The starting design is a 94-residue minibinder set against an alpha/beta hydrolase of the RBBP9/YdeN family from Campylobacter; the target sequence may cover just one domain of that protein.

Target: MKQKHLYIVHGYDASPTSHWFGWLKRKLVSDDVKVDIIKMPTPATPKLEEWLEVLSNSINFDDEVYLVGHSLGCPTILNFLQGPAAKAQISGVLLVNGFAGSIPKFEFLDEFTSGGFDKFELAYEILKNMTSKGCSNLMLCKNGASSCSRA

Starting design: SSMMTVVISFSGKIGITAVAVARNGRKLAGKENKDDPYALIKLVEKLSKSSELSEEERRFLEAMARAMRRVVEEGLSEEEIIEAFMRELIALDN

Folding the sequences together gives this model.
């Protein structure tokens, strides 16, 4: 059996110690499951090309790969899967509080979503709907809050 | 080619807005479930019985329905919801 390997991709202005990432790692690590929380470069001034390069260098595709994204990490994962990893086998993806469009006051993040995600038609449609409802989630996640709802 | 994708959002106390199967998958779940937490679960369970699904797609929908029922019936916290869905994804094991 292939080694199961979960990678957690954090969002804007976050780190591997943010939110629930460490808790999830502790809950899921076992003899059969590895978990890595990937540290993204310059999280307060994120650059898509740099974040994709880190994913390409960090992920071991010889393993049974699972990806978990939070916030900006969600569109990052979708860009990765339709670009650098387009031909890779990924066993599962979990997208938590993501978005797929421009967020007012956060337009510097637009490069992460402006190309769209046509290859993930249903996930893309869901994330666009979350974008319209969830602009405050990024603001709360910047301050380290675990709940990012403005409902 | 059958990558299984779950999308969740914590809107309100329940935290689940939608479940989807991405990429080459069929539209398996709707976009919202506003007033009845069991409506999406019942839809997913009904879809899992369709003769048009592969066995892999059926197992995925059954796994998602299990996780959704736990969320509602056990009142899982946000972190516990994330864990529950991730455990089901890992357990599908092909």
């Amino acid at each position: 059996m292939k080694q199961k390997h979960l990678y957690i991709v954090h969002g804007y202005d976050a780190s591997p110690t943010s939110h629930w990432f460490g808790w999830l790692k502790r809950k899921l690590v076992s003899d059969d499951v590895k978990v890595d929380i990937i540290k993204m470069p310059t999280p307060a001034t994120p650059k898509l090309e740099e974040w994709l390069e880190v994913l390409s260098n960090s992920i071991n595709f010889d393993d049974e790969v699972y990806l978990v994204g939070h916030s900006l990490g969600c569109p990052t994962i979708l860009n990765f899967l339709q670009g650098p990893a387009a031909k890779a086998q990924i066993s599962g993806v979990l997208l938590v509080n993501g978005f797929a469009g421009s967020i007012p006051k956060f337009e510097f993040l637009d490069e992460f979503t402006s190309g769209g995600f046509d290859k993930f038609e249903l996930a893309y449609e869901i994330l666009k709907n979350m974008t319209s409802k969830g602009c405050s989630n990024l603001m709360l996640c910047k301050n380290g809050a675990s709940s990012c709802s403005r409902a | 080619s059958s990558m299984m994708t779950v999308v969740i959002s914590f809107s309100g106390k329940i935290g689940i807005t939608a479940v989807a199967v991405a990429r080459n998958g069929r539209k398996l779940a709707g976009k919202e479930n506003k007033d009845d937490p069991y409506a999406l679960i019942k839809l997913v369970e009904k879809l899992s019985k369709s003769s048009e699904l592969s066995e892999e797609e059926r197992r995925f929908l059954e796994a998602m329905a299990r996780a959704m029922r736990r969320v509602v019936e056990e009142g899982l916290s946000e972190e516990e919801i994330i864990e529950a869905f991730m455990r089901e994804l890992i357990a599908l094991d092909n």

The binder's first strand pairs, backbone to backbone, with the target from Val93 to Asn97, while its side chains reach the target's Phe120, Ala123, Ile126 and Met130. The binder's third helix forms the other main contact. Its Ile82, Met86 and Ile90 lie along a largely hydrophobic surface that includes the target's Trp20, Leu24, Leu28, Tyr66 and Leu94. All structures and binding effects described here come from computer modelling, with no experimental measurement.

The first design changes Met4 to Phe, in the binder's first strand, and predicted affinity increases greatly. Met4 makes a backbone hydrogen bond with the target's Val93; Phe4 keeps it and also bonds to the backbone of Ser91. The ring has no evident packing partner, so the benefit may come from how the strand settles against the target. This becomes the working design.

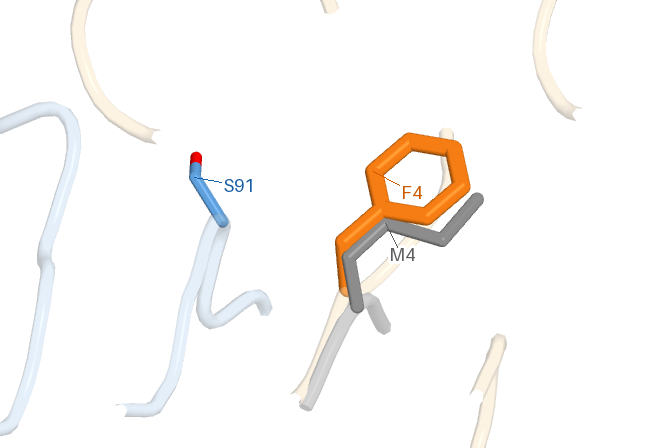
Met4 to Phe near the target's Ser91, with the old side chain in gray, the new one in orange and target residues in blue. Throughout, dashed lines are the polar contacts of just the one model drawn; the text follows the consensus of the predictions, so the two can differ.

Changing Ser1 to Ile, at the binder's N-terminus, is strongly disfavored by the calculation. Serine hydrogen-bonds to the target's Gln89, whereas isoleucine, which has no hydroxyl, only grazes it. The bond from binder Phe4 to target Ser91 also disappears, and a new backbone hydrogen bond from binder Phe10 to target Asn137 does not compensate. A polar residue may help secure this end of the strand. Ser1 stays.

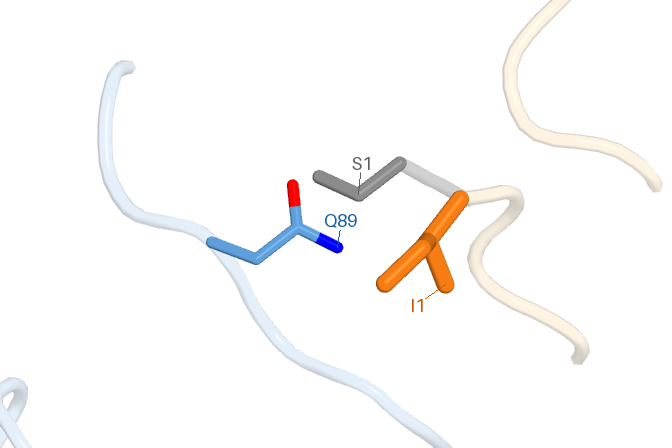
Ser1 to Ile, with the target's Gln89.

With Val6 changed to Leu in the first strand, predicted affinity decreases sharply. Both residues pair with the backbone of the target's Val93 and Leu95 and rest against Leu94, but binder Phe4 again loses its bond to Ser91. Valine branches at its beta carbon, which suits a strand, and the longer leucine may disturb the nearby pairing. The working design keeps Val6.

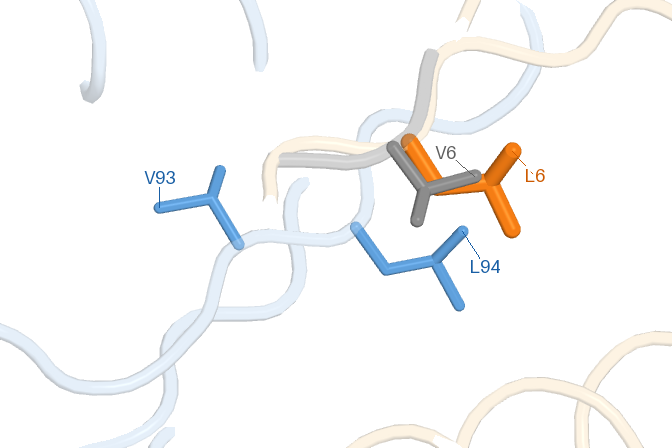
Val6 to Leu beside the target's Val93 and Leu94.

The next design takes Phe4 to Asn, and the calculation finds little difference. Asparagine makes the same backbone bonds to the target's Ser91 and Val93. Since a small polar residue does as well as an aromatic one, the earlier gain over methionine probably reflects the strand pairing that both allow. Phe4 is retained.

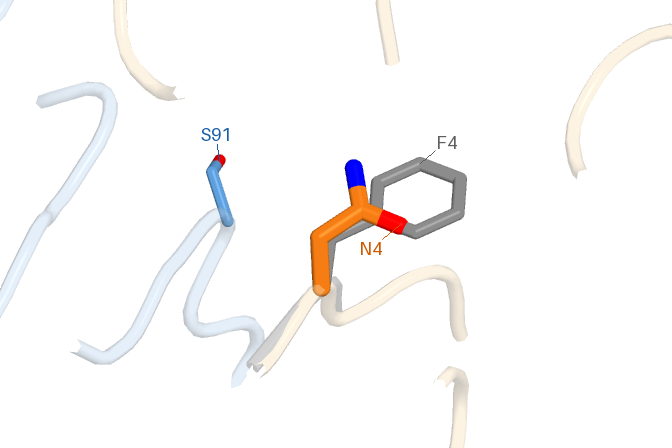
Phe4 to Asn, with the target's Ser91.

Shortening Ile90 to Val, in the third helix, leaves predicted affinity about the same. Isoleucine packs against the target's Lys4, Val33 and Tyr66. Of these, valine keeps only the Tyr66 packing, although the backbone hydrogen bond to Lys4 survives. The lost contacts appear to contribute little, and the working design is unchanged.

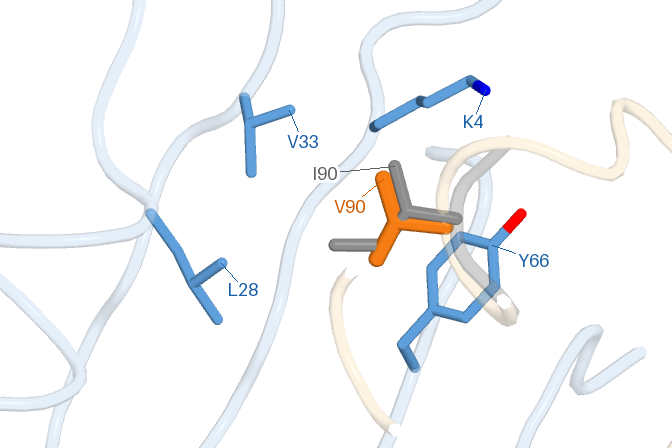
Ile90 to Val among the target's Lys4, Leu28, Val33 and Tyr66.

In the same helix, Phe85 to Tyr is computed to be unfavorable. Either ring only brushes the target's Leu94. Elsewhere, binder Phe4 loses its Ser91 bond, binder Ala20 leaves target Ile126, and binder Lys31 comes near the like-charged target Lys133, though Thr5 and Val21 of the binder gain packing. The added hydroxyl may fit poorly in nonpolar surroundings and nudge the binder, but the local contacts do not establish this. Phe85 remains.

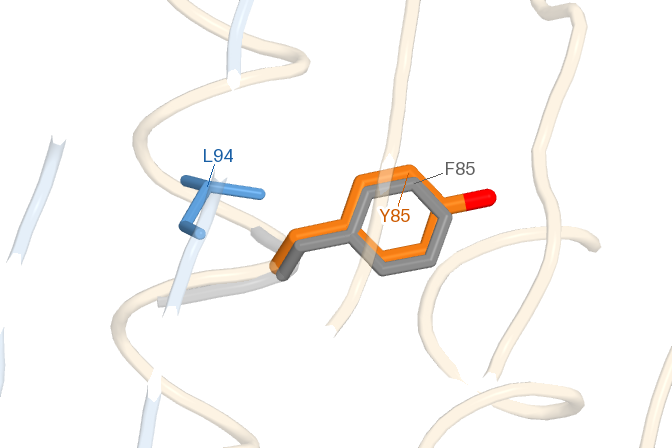
Phe85 to Tyr near the target's Leu94.

Replacing Met86 with Leu, also in the third helix, has no clear effect on predicted affinity. Methionine lies among the target's Leu6, Leu28, Tyr66, Val68 and Leu94. Leucine trades Tyr66 for Leu24, while binder Leu89 packs against target Tyr66 and Gly92, and binder Ile90 loses its packing with Lys4. This hydrophobic patch seems to accept either shape. Met86 is kept.

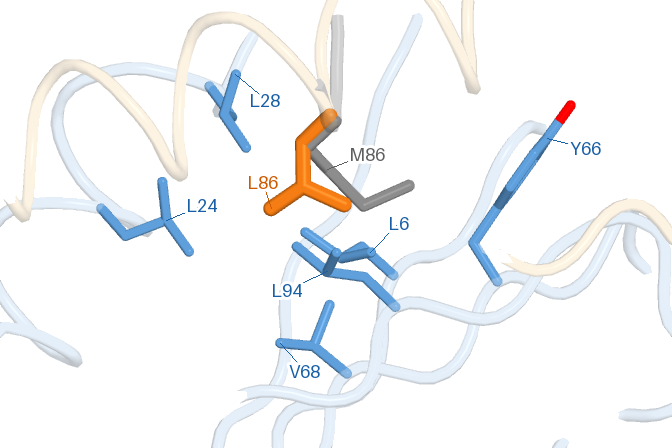
Met86 to Leu, surrounded by the target's Leu6, Leu24, Leu28, Tyr66, Val68 and Leu94.

Gly25 to Met, in a binder loop, is computed to be highly unfavorable. Glycine lightly touches the target from Lys119 to Leu122; methionine has no lasting contact, and the binder adopts a different pose. The loop may need glycine's unusual backbone angles, or there may be no room for a side chain so near the target. The edit is dropped.

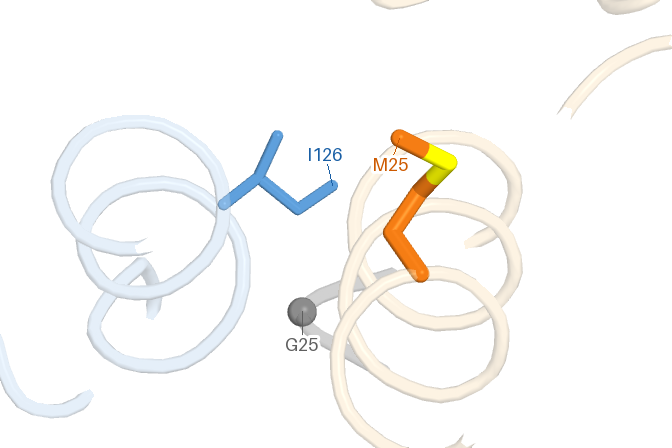
Gly25 to Met, with the old binder laid onto the new pose and the target's Ile126 drawn.

Back in the first strand, Ile8 to Leu is disfavored by the calculation. Both pair with the backbone of the target's Leu95 and Asn97, but isoleucine packs on Leu94 and Val96, and leucine on Leu94 alone. The pose shifts: binder Thr5 gains target Leu95, while binder Phe4 loses Ser91 and binder Lys27 loses Leu122. As at position 6, beta branching appears to fit this strand better. Ile8 stays.

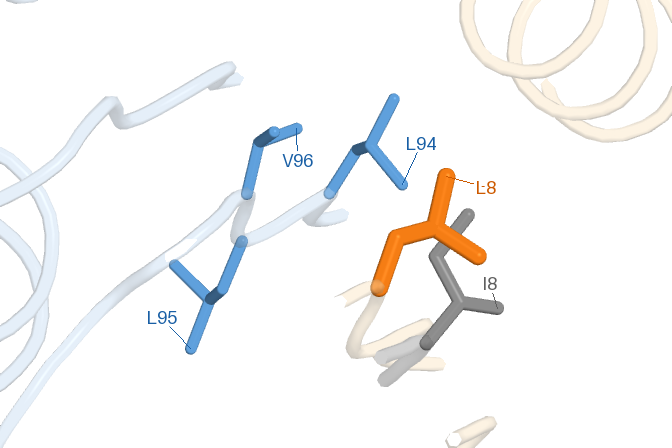
Ile8 to Leu against the target's Leu94, Leu95 and Val96.

Predicted affinity is essentially unchanged when Arg87, in the third helix, becomes Ile. Arginine hydrogen-bonds to the backbone of the target's Lys27 and packs against Leu28. Isoleucine gives up the bond and scarcely reaches Leu28, which suggests that neither contact is essential. The working design keeps Arg87.

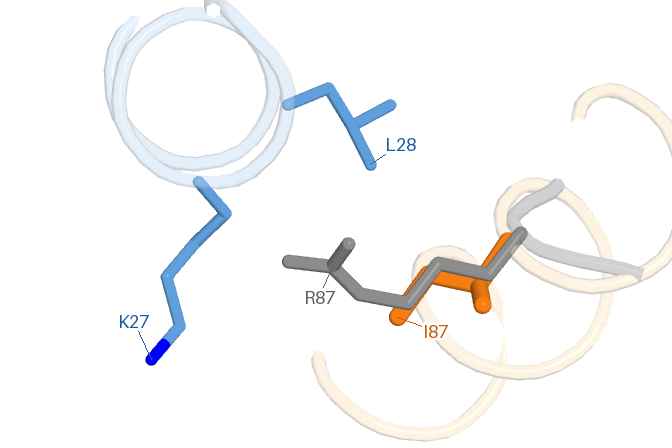
Arg87 to Ile, with the target's Lys27 and Leu28.

Changing Ser11 to Asp, in the first strand, is favored by the calculation. Serine has no stable target contact, and aspartate only grazes the target's Cys135, but the pose shifts. Binder Met3 leaves the target's Leu81, Ile90 and Val93 for Cys141, binder Phe4 pairs with the backbone of Lys142, and binder Thr5 packs on Met139. The strand now has a different partner, nearer the target's C-terminus. That rearrangement probably accounts for the gain, though the aspartate's own contacts do not explain why it happens. This is the new working design, carrying Phe4 and Asp11.

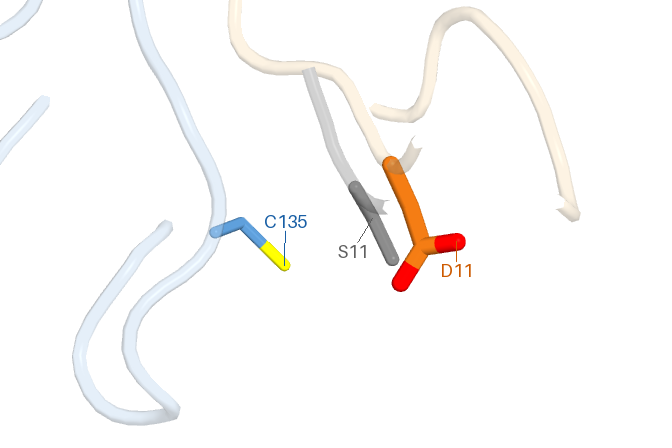
Ser11 to Asp near the target's Cys135.

Ala18 to Glu, in the binder's second strand, is computed to be roughly neutral. Glutamate preserves alanine's packing on the target's Met130 and adds a salt bridge with Lys133. Such a pair may gain little over the interactions each charge already has with water. Ala18 is retained.

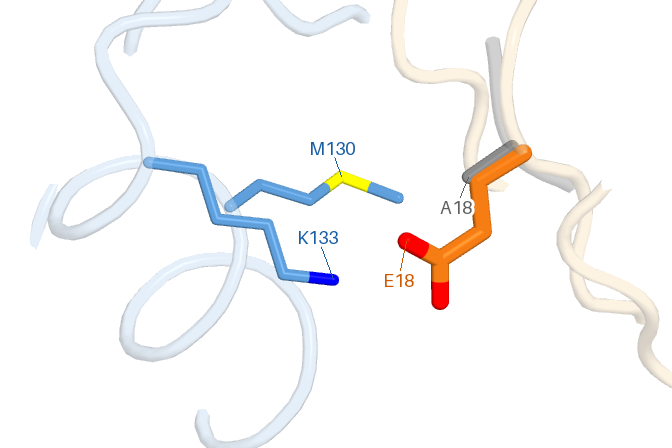
Ala18 to Glu beside the target's Met130 and Lys133.

Another design changes Arg87 to Lys, and predicted affinity hardly moves. Lysine still lies against the target's Leu28 but lacks arginine's hydrogen bond to the Lys27 backbone. Together with the isoleucine result, this suggests that the position needs neither that bond nor a positive charge. Arg87 stays.

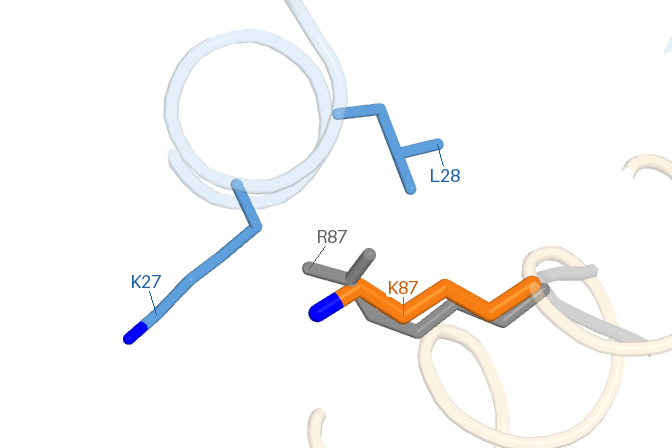
Arg87 to Lys, with the target's Lys27 and Leu28.

The calculation is indifferent to Ser54 to Met, in a binder loop. Serine makes only glancing contact with the target's Cys148, and methionine finds no consistent partner. With nothing to bury itself against, the larger hydrophobic side chain has little to offer, and the edit is not carried forward.

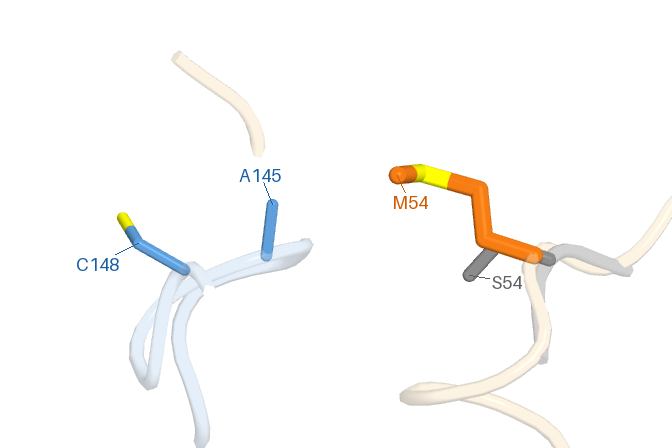
Ser54 to Met, with the target's Ala145 and Cys148.

When Glu56, in the binder's second helix, becomes Lys, predicted affinity decreases. Neither residue holds a contact with the target, yet the pose shifts. Binder Met3, Phe4 and Thr5 lose the target's Cys141, Lys142 and Met139 and return to its Ile90 and Val93. The charge reversal may act at a distance or within the binder; no direct contact explains it. The return to the earlier pairing does fit the idea that the newer one is preferable. Glu56 is kept.

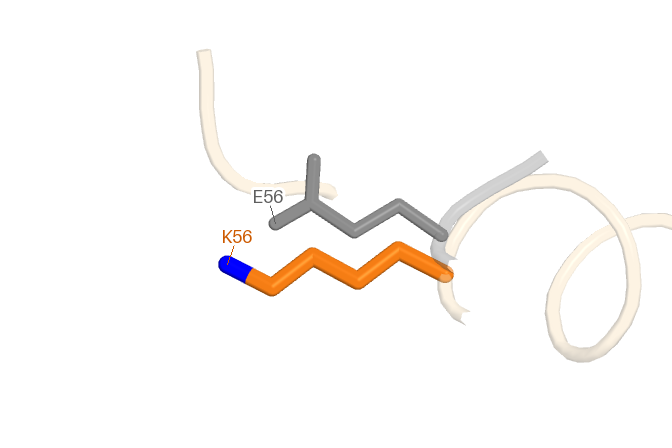
Glu56 to Lys, with the old binder laid onto the new pose and no target residue close enough to draw.

Ile82 to Leu, in the third helix, leaves predicted affinity at about the same level. Both residues pack on the target's Trp20 and Val96, and leucine exchanges Leu24 for Leu138. One hydrophobic contact apparently substitutes for the other. The working design keeps Ile82.

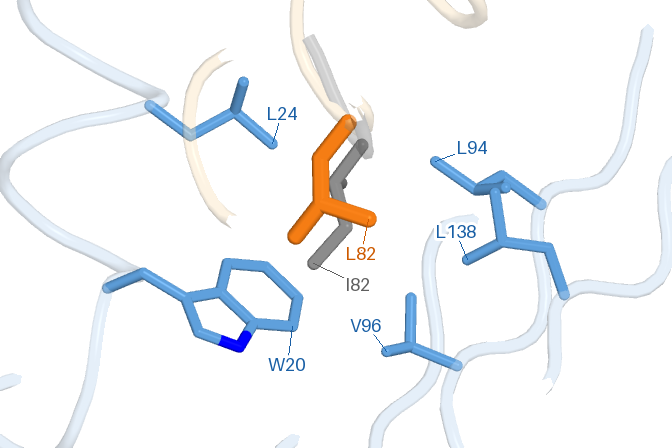
Ile82 to Leu among the target's Trp20, Leu24, Leu94, Val96 and Leu138.

The best design overall carries Met4 to Phe and Ser11 to Asp. Its predicted affinity is far above that of the start, and its interface is modelled with confidence.

Final design: SSMFTVVISFDGKIGITAVAVARNGRKLAGKENKDDPYALIKLVEKLSKSSELSEEERRFLEAMARAMRRVVEEGLSEEEIIEAFMRELIALDN

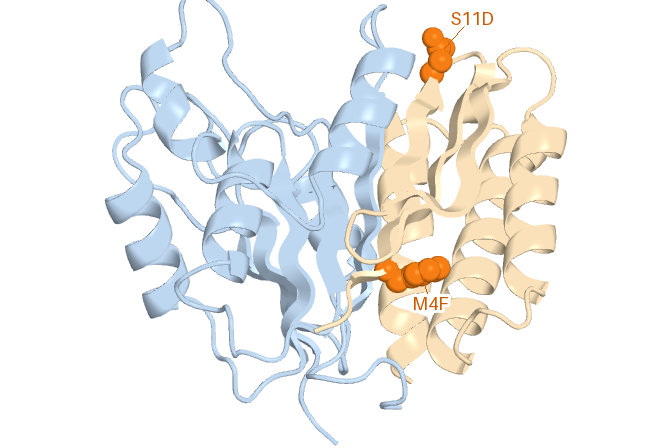
The whole final complex, with the target in pale blue, the binder in pale orange and the side chains that differ from the start as orange spheres.

For this target, the predictions favor a binder strand paired with the backbone from Ser136 to Lys142. Binder positions 4, 6, 8 and 10 supply the hydrogen bonds, while Met3, Thr5 and Val7 present nonpolar surface to the target's Phe120, Ala123, Leu127, Met139 and Cys141. Asp11 and Glu56 accompany this arrangement without forming firm contacts themselves. In the earlier pairing, the calculation prefers Phe or Asn to Met at position 4, beta-branched Val6 and Ile8 to leucine, and serine to isoleucine at position 1. Those preferences are untested after the shift.

The predictions also favor a hydrophobic helix face against the target's Trp20, Leu24, Leu28, Tyr66 and Leu94. Binder positions 82, 86 and 90 carry it and tolerate similar aliphatic replacements, while position 87 accepts Arg, Lys or Ile. Phe85, which ends up against the target's Leu138 and Leu140, is best left without a hydroxyl, and the loop beside target Lys119 is best left with Gly25. Lysine at position 56 is one to avoid. A salt bridge from position 18 or extra bulk at position 54 brings no computed benefit; the changes in predicted affinity more often go with how the first strand sits on the target.